# Designing a minibinder against an aspartyl beta-hydroxylase

The target is an aspartyl beta-hydroxylase from Erysipelotrichales, possibly just one domain of it.

Target sequence: MQFGELTKNLLLMGIGAAATTAEKSREIVDDLVKKGEITIDQGKVLNEELKSKATDKVSESMLKRVDKMSKEQRDALRAKLKEMDQDEEADKADVDQ

Starting binder: SKEEAEEFAEEVRKHPEKYREIGINEARSVLASAESPEEGKRELRRTIRLLETLRDIFRKHPNESKEFIEVLSFFINIFKEVLNQ

Backbone model:
């Protein structure tokens, strides 16, 4: 049985708020499965959703790192972004650093 | 996250009738999707227990939010009202 949207969101918000680490959130989910309150498959869904939320936070951390870049690093990034904006065609390789 | 939970708790406080309707609809959907009324009630009871367990876990952690605990209680009570209709 799948969770309703409200119930799923409450679980994700509650577990995410109660767990400071990914390991702790897995422990909470595992405990719910062990108590028989959710199925193993439901636990897998929750773990994936919690992992996805953590990945979004990593993206925010990357933006904060841009704030700490030197002037030279920022100039290089700006020049690269400008090239990418001007040349959206496939003739240039995507460069990630 | 704690911030996300606190933002939601404030939203529920500002719009209690909206979220009461959302809660009633969720509980009724659980009942309606079951193969029998008995199965529906069993699933709703399981959902209530799940939320009660989440509330207990949330209360025992250092980062607890009293506002979010109140939100869980709000929906638990609504689900119990629907169960007893």
């Amino acid at each position: 049985m799948q969770f309703g949207e409200l119930t799923k969101n409450l679980l994700l918000m509650g577990i995410g708020a109660a767990a400071t680490t990914a390991e702790k959130s897995r422990e909470i989910v595992d405990d719910l499965v062990k108590k028989g309150e959710i199925t193993i498959d439901q636990g897998k869904v929750l773990n994936e959703e919690l992992k996805s939320k953590a990945t979004d936070k990593v993206s925010e951390s990357m933006l904060k790192r841009v704030d700490k870049m030197s002037k030279e690093q920022r100039d290089a990034l700006r020049a690269k972004l400008k090239e990418m904006d001007q040349d959206e065609e496939a003739d240039k390789a995507d460069v990630d650093q | 996250s704690k911030e996300e939970a606190e933002e939601f708790a404030e939203e529920v406080r500002k719009h209690p009738e909206k979220y009461r309707e959302i809660g009633i609809n969720e509980a009724r959907s659980v009942l309606a999707s079951a193969e029998s009324p008995e199965e529906g009630k069993r699933e709703l009871r399981r959902t209530i227990r799940l939320l009660e367990t989440l509330r207990d876990i949330f209360r025992k952690h250092p980062n607890e939010s009293k506002e979010f605990i109140e939100v869980l209680s709000f929906f638990i009570n609504i689900f119990k009202e629907v169960l007893n209709q």

All structures and binding effects described here come from computation, not measurement.

## The surface around target L6, T7 and L10

The first mutant carries I to A at position 22, E to M at position 26 and H to N at position 61. With these replacements, the binder's predicted affinity falls sharply. No reliable bound structure emerges, so we can only ask what was given up. In helix 2 of the binder, I22 rests on target L6, while E26 touches target G4 and L6 and hydrogen bonds to T7, backbone included. Binder H61, in a loop, hydrogen bonds to the backbone of target A18. Methionine cannot reproduce glutamate's hydrogen bonds, which makes position 26 a suspect, though not a proven one. The starting design remains the current lead.

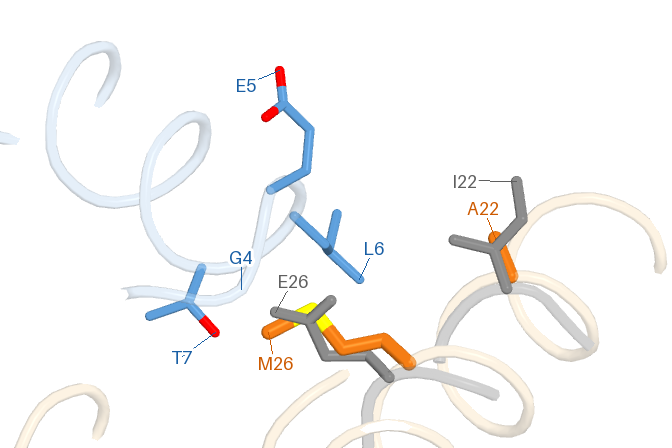
E to M at position 26 and I to A at position 22 near target G4, L6 and T7, with old side chains gray, new ones orange and target residues blue. Throughout, dashed lines are the polar contacts of just the one model drawn; a bond that most other predictions lack is treated as absent in the text.

Next come L to H at position 51, T to S at position 53 and F to M at position 75. Compared with the current lead, this mutant is predicted to bind more tightly. In binder helix 3, position 51 switches from target L10 to T7, a plausible partner for the more polar histidine. Binder S53 loses threonine's packing but keeps the hydrogen bond to target E37. In helix 4, M75 holds target L6 and releases L10. Nearby, binder L54 picks up target L10, and binder L50 trades target F3 for E37. Helix 3 may sit better as a whole, and all three replacements are carried forward.

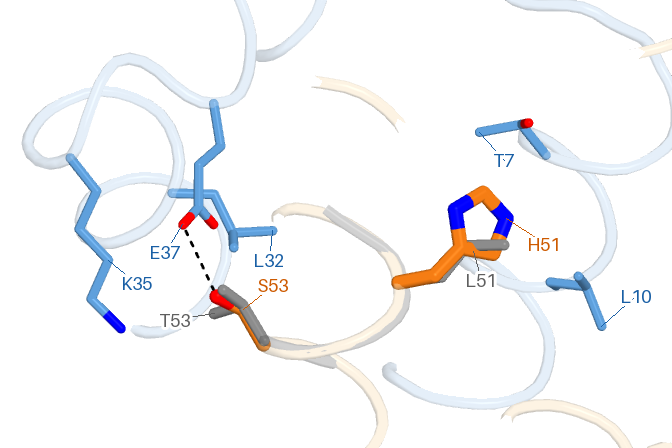
T to S at position 53 and L to H at position 51, with target T7, L10, L32 and E37.

For F to Y at position 8 with I to F at position 57, the predicted verdict is weaker binding. Both keep their partners: position 8, in binder helix 1, lies on target L10 and M13, and position 57, in helix 3, on target I28. However, binder L50 loses target E37 and binder L54 loses target L10. The added bulk may nudge helix 3 out of place. Neither replacement is kept.

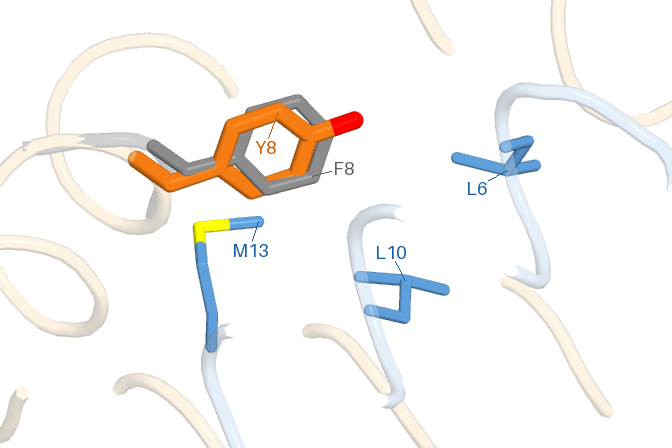
F to Y at position 8, with target L6, L10 and M13.

## The binder's N-terminus and the loop after helix 3

What S to L at position 1 and H to Y at position 61 do to predicted binding is weaken it. Binder S1 only grazes target M13, G16 and A17, whereas leucine lies against target G16 and K53. Binder Y61 keeps histidine's contact with target A18 and extends to K24 and I28. The contacts do not explain the loss, a reminder that touching more of the target need not help. The current lead stands.

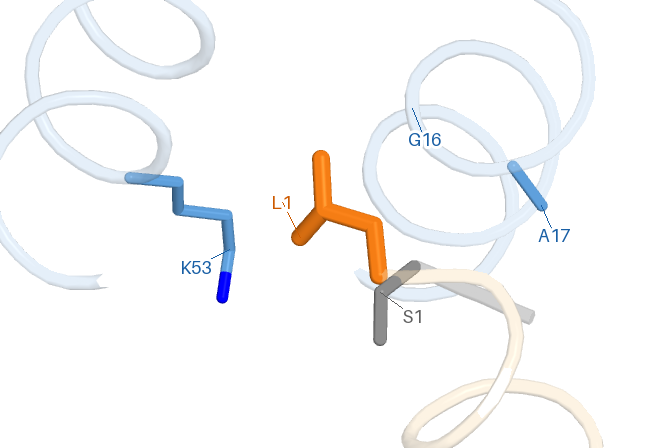
S to L at position 1, with target G16, A17 and K53.

With S to I at position 1, E to I at position 26 and M to I at position 75, modelled affinity drops steeply. The binder has no dependable placement on the target. Binder S1 had little contact to lose, but M75 covered target L6 and E26 hydrogen bonded to target T7. As in the first mutant, a hydrophobic residue at position 26 accompanies a collapse, which strengthens the suspicion without isolating the cause. The mutant is discarded.

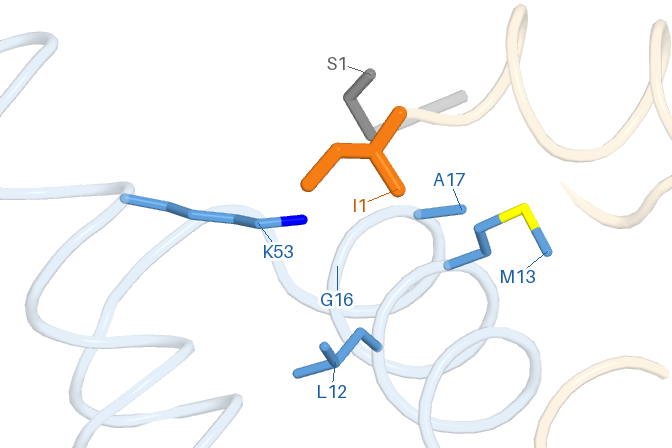
S to I at position 1, with target M13, G16, A17 and K53.

The pair K to P at position 2 and A to G at position 5 is predicted to enhance affinity over the current lead. Both lie at the start of binder helix 1. Lysine only brushed target A17, and proline now packs against it, while position 5 remains marginal to target M13. Binder H61 also recovers its hydrogen bond to the backbone of target A18, absent since the second mutant. Proline is well tolerated in a helix's first turn, and its compact ring may suit the small alanine opposite. Their separate effects are unknown, and both join the current lead.

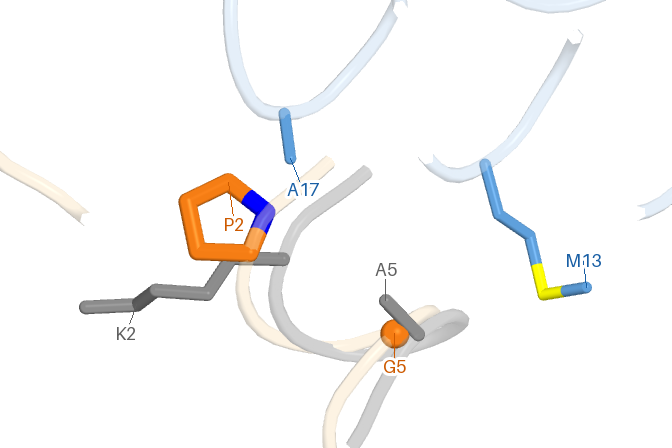
K to P at position 2 and A to G at position 5, with target M13 and A17.

The next mutant combines I to E at position 22, H to L at position 51 and H to N at position 61. The computed verdict is poorer binding. Binder N61 preserves histidine's packing and hydrogen bond at target A18. Binder E22, though, hardly reaches target L6, and L51 swings back from target T7 to L10. Binder L50 regains target F3 and M75 regains target L10, but binder R46, L54 and F79 lose target E37, L10 and L6 respectively. A charge beside a leucine and the undoing of the helix 3 arrangement are both plausible costs. Nothing is carried forward.

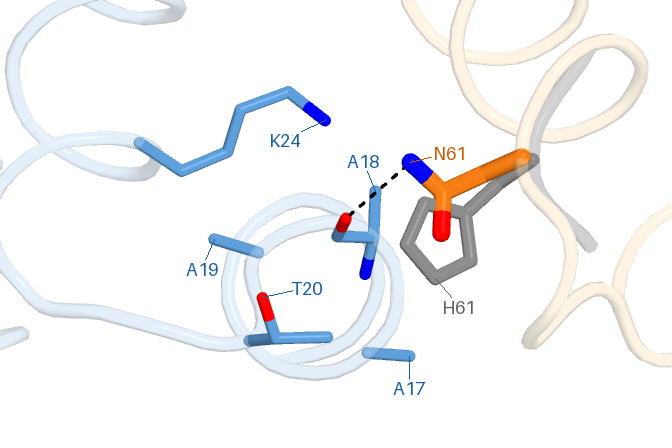
H to N at position 61, with target A17, A18 and K24.

## Helix 3 and its adjoining loop

What L to D at position 50 is predicted to do to binding is weaken it severely. The mutant yields no trustworthy complex. In the current lead, binder L50 nestles among target L11, L32, E37 and I38. Aspartate would put a negative charge among three hydrophobic side chains and next to an acidic one, so lost packing and charge repulsion probably both contribute. Leucine stays.

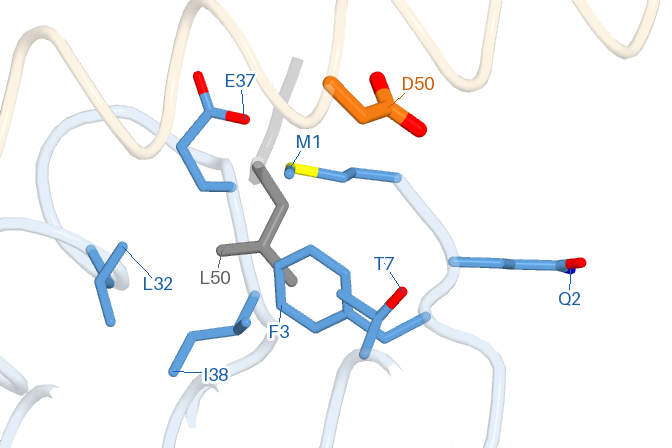
L to D at position 50, with target L32, E37 and I38.

With H to Y at position 61 introduced alone, predicted affinity falls. Tyrosine still touches target A18 and adds packing and a hydrogen bond to target K24, but it gives up the bond to the A18 backbone. Binder L50 also loses target E37. Both mutants containing Y61 fare worse than their parents, suggesting that the longer ring fits this spot less well. Histidine is retained.

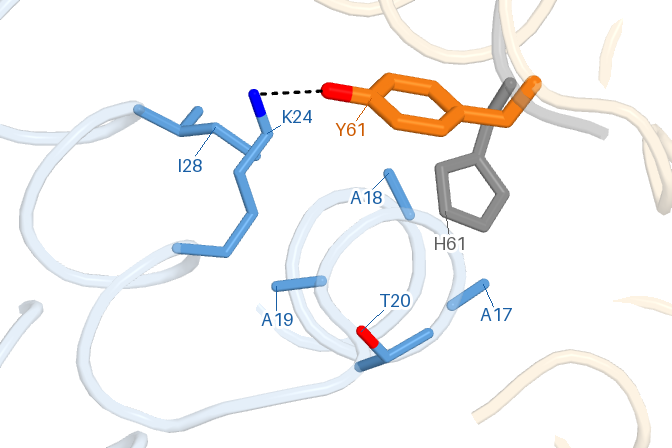
H to Y at position 61, with target A18 and K24.

Replacing L with M at position 50 is expected to reduce affinity relative to the current lead. Methionine keeps target L11 and I38 but exchanges L32 and E37 for F3 and T7. Binder R49 gains target E37, while binder L54 loses target L10. Hydrophobicity alone is apparently not enough here, and leucine's branched tip may fill the site better than a flexible, unbranched chain. The current lead is unchanged.

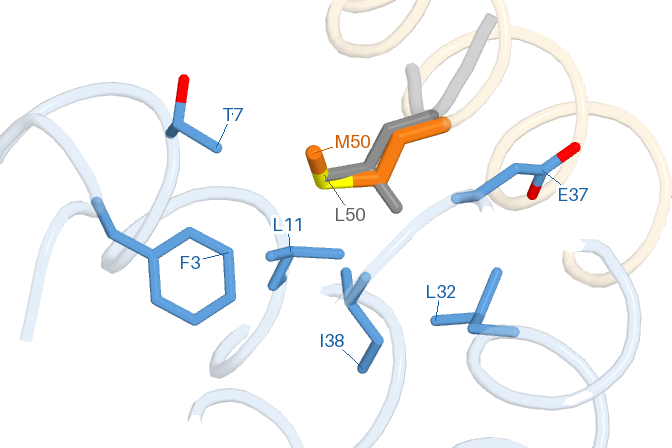
L to M at position 50, with target F3, T7, L11, L32, E37 and I38.

For F to A at position 58, the predicted verdict is improved binding. The phenylalanine, in binder helix 3, lay over target G14 and A17, and alanine makes no lasting contact at all. Contacts alone do not account for the gain. One possibility is that the ring crowded this flat stretch of target helix, and that removing it lets neighboring residues settle. This mutant becomes the current lead.

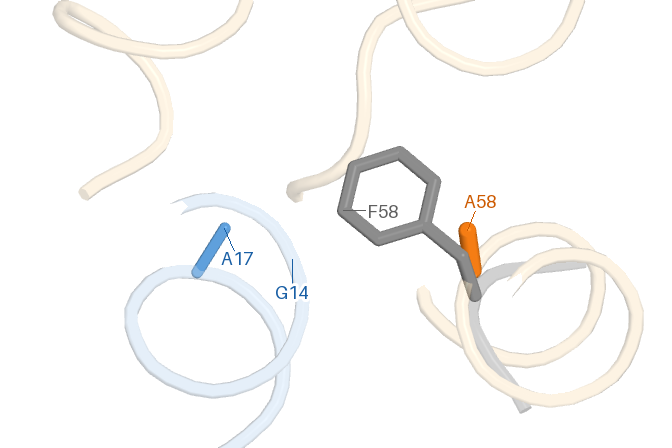
F to A at position 58, with target G14 and A17.

## The hydrophobic contacts at target L6, L10 and L11

What L to I at position 72 does to modelled binding is leave it essentially as is. In binder helix 4, leucine touches target L10, while isoleucine has no consistent contact. Binder F8, L54 and F68 also cover that leucine, which may make this contact dispensable. The replacement is not adopted.

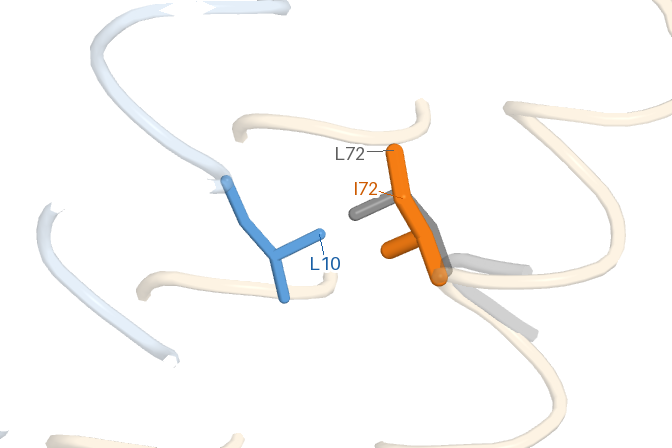
L to I at position 72, with target L10.

With I to A at position 22 introduced alone, predicted affinity holds about steady. Alanine scarcely reaches target L6, which isoleucine packed against, and binder F79 loses L6 too. These contacts seem to contribute little, so this replacement is unlikely to explain the first mutant's collapse by itself. The current lead keeps I22.

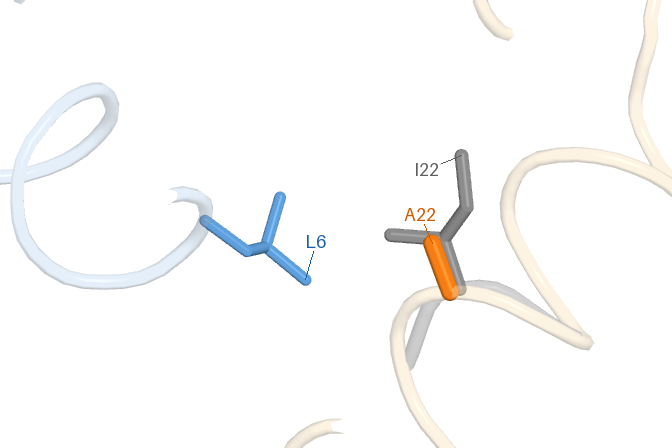
I to A at position 22, with target L6.

Together, L to F at position 50 and E to R at position 64 are predicted to reduce affinity drastically compared with the current lead. No convincing bound arrangement is found. Phenylalanine may be too large for the space binder L50 occupies among target L11, L32, E37 and I38. Binder E64, in the loop after helix 3, touches target A17 and hydrogen bonds to the A18 backbone, and arginine reverses its charge. Either could be responsible, and both are dropped.

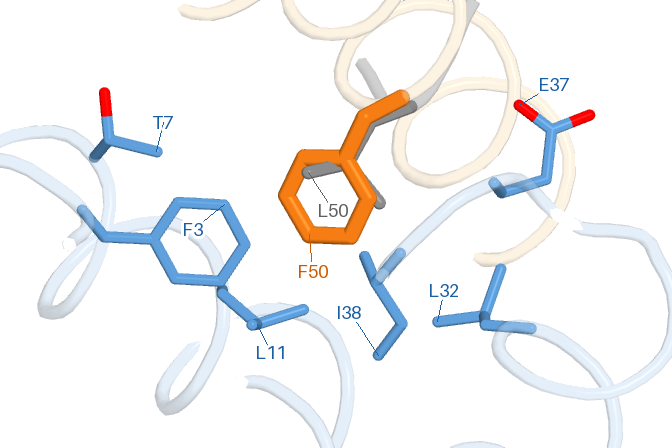
L to F at position 50, with target L11, L32, E37 and I38.

For M to F at position 75, which restores the starting residue, the computed verdict is little change. Both side chains pack against target L6, so either hydrophobic shape appears to serve. This also suggests that the second mutant's gain owed more to positions 51 and 53. Methionine stays.

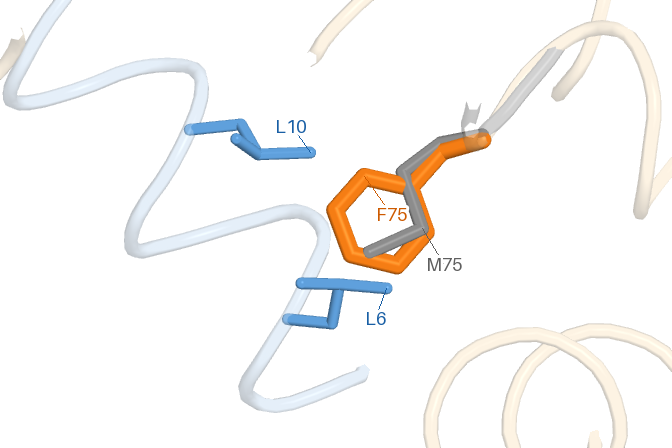
M to F at position 75, with target L6 and L10.

Now take F to L at position 8, I to E at position 22 and L to I at position 50. Their predicted effect on binding is to weaken it. Binder L8 keeps target M13 but loses L10, E22 only skims target L6, and I50 keeps target L11, E37 and I38 but loses L32. Binder F79 also leaves target L6, while binder E43 gains target M1. Thinner hydrophobic packing is a plausible cause, though no one replacement can be blamed. None is kept.

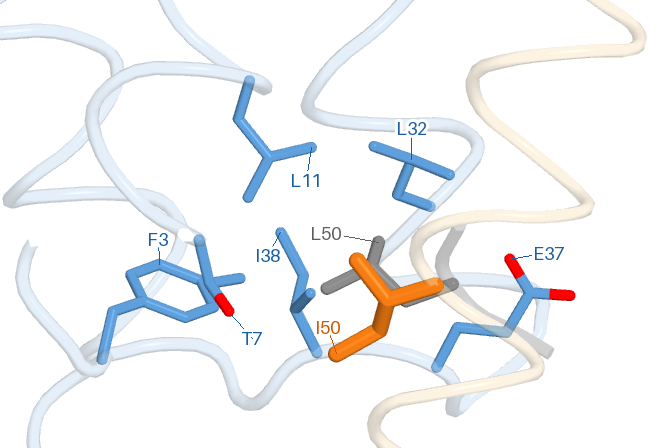
L to I at position 50, with target L11, L32, E37 and I38.

## What this target wants from a binder

The best design is the lead established by F to A at position 58. It differs from the start by P2, G5, H51, S53, A58 and M75, and is predicted to bind far better, with a confidently modelled interface.

Final binder: SPEEGEEFAEEVRKHPEKYREIGINEARSVLASAESPEEGKRELRRTIRLHESLRDIARKHPNESKEFIEVLSFMINIFKEVLNQ

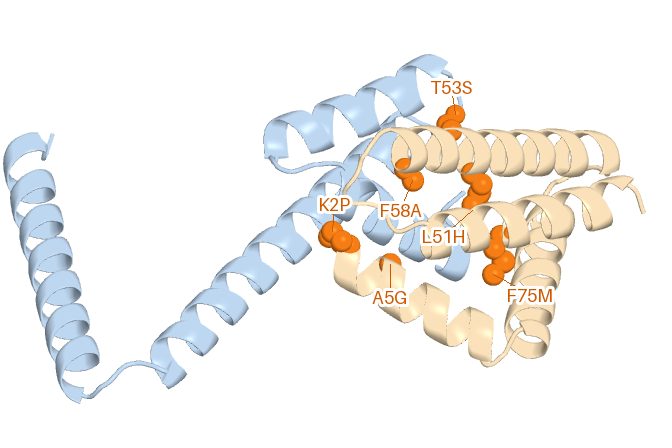
The final complex, with the target pale blue, the binder pale orange and side chains that differ from the start as orange spheres.

The predictions favor a hydrophobic core covering target L6, L10, L11 and M13, supplied by binder F8, L50, L54, F68 and M75, although L54 and F68 were never varied. The clearest preference is leucine at binder position 50, facing target L11, L32 and I38. Aspartate and methionine each lower predicted affinity there, and phenylalanine and isoleucine appear only in mutants that fare worse. Other binder positions are more forgiving, with alanine tolerated at 22, isoleucine at 72 and phenylalanine at 75.

Around that core, the predictions favor polar side chains that hydrogen bond: binder E26 to target T7, S53 to target E37, and H61 and E64 to the backbone of target A18. The evidence for E26, S53 and E64 comes only from combined replacements, as does that for H51 beside target T7 and P2 with G5 near target A17 and M13. Opposite target G14 and A17, they favor a small residue at binder position 58.

The things to avoid, by these predictions, are a negative charge at binder position 50, large aromatic rings at 58 and 61, and probably a hydrophobic residue at 26.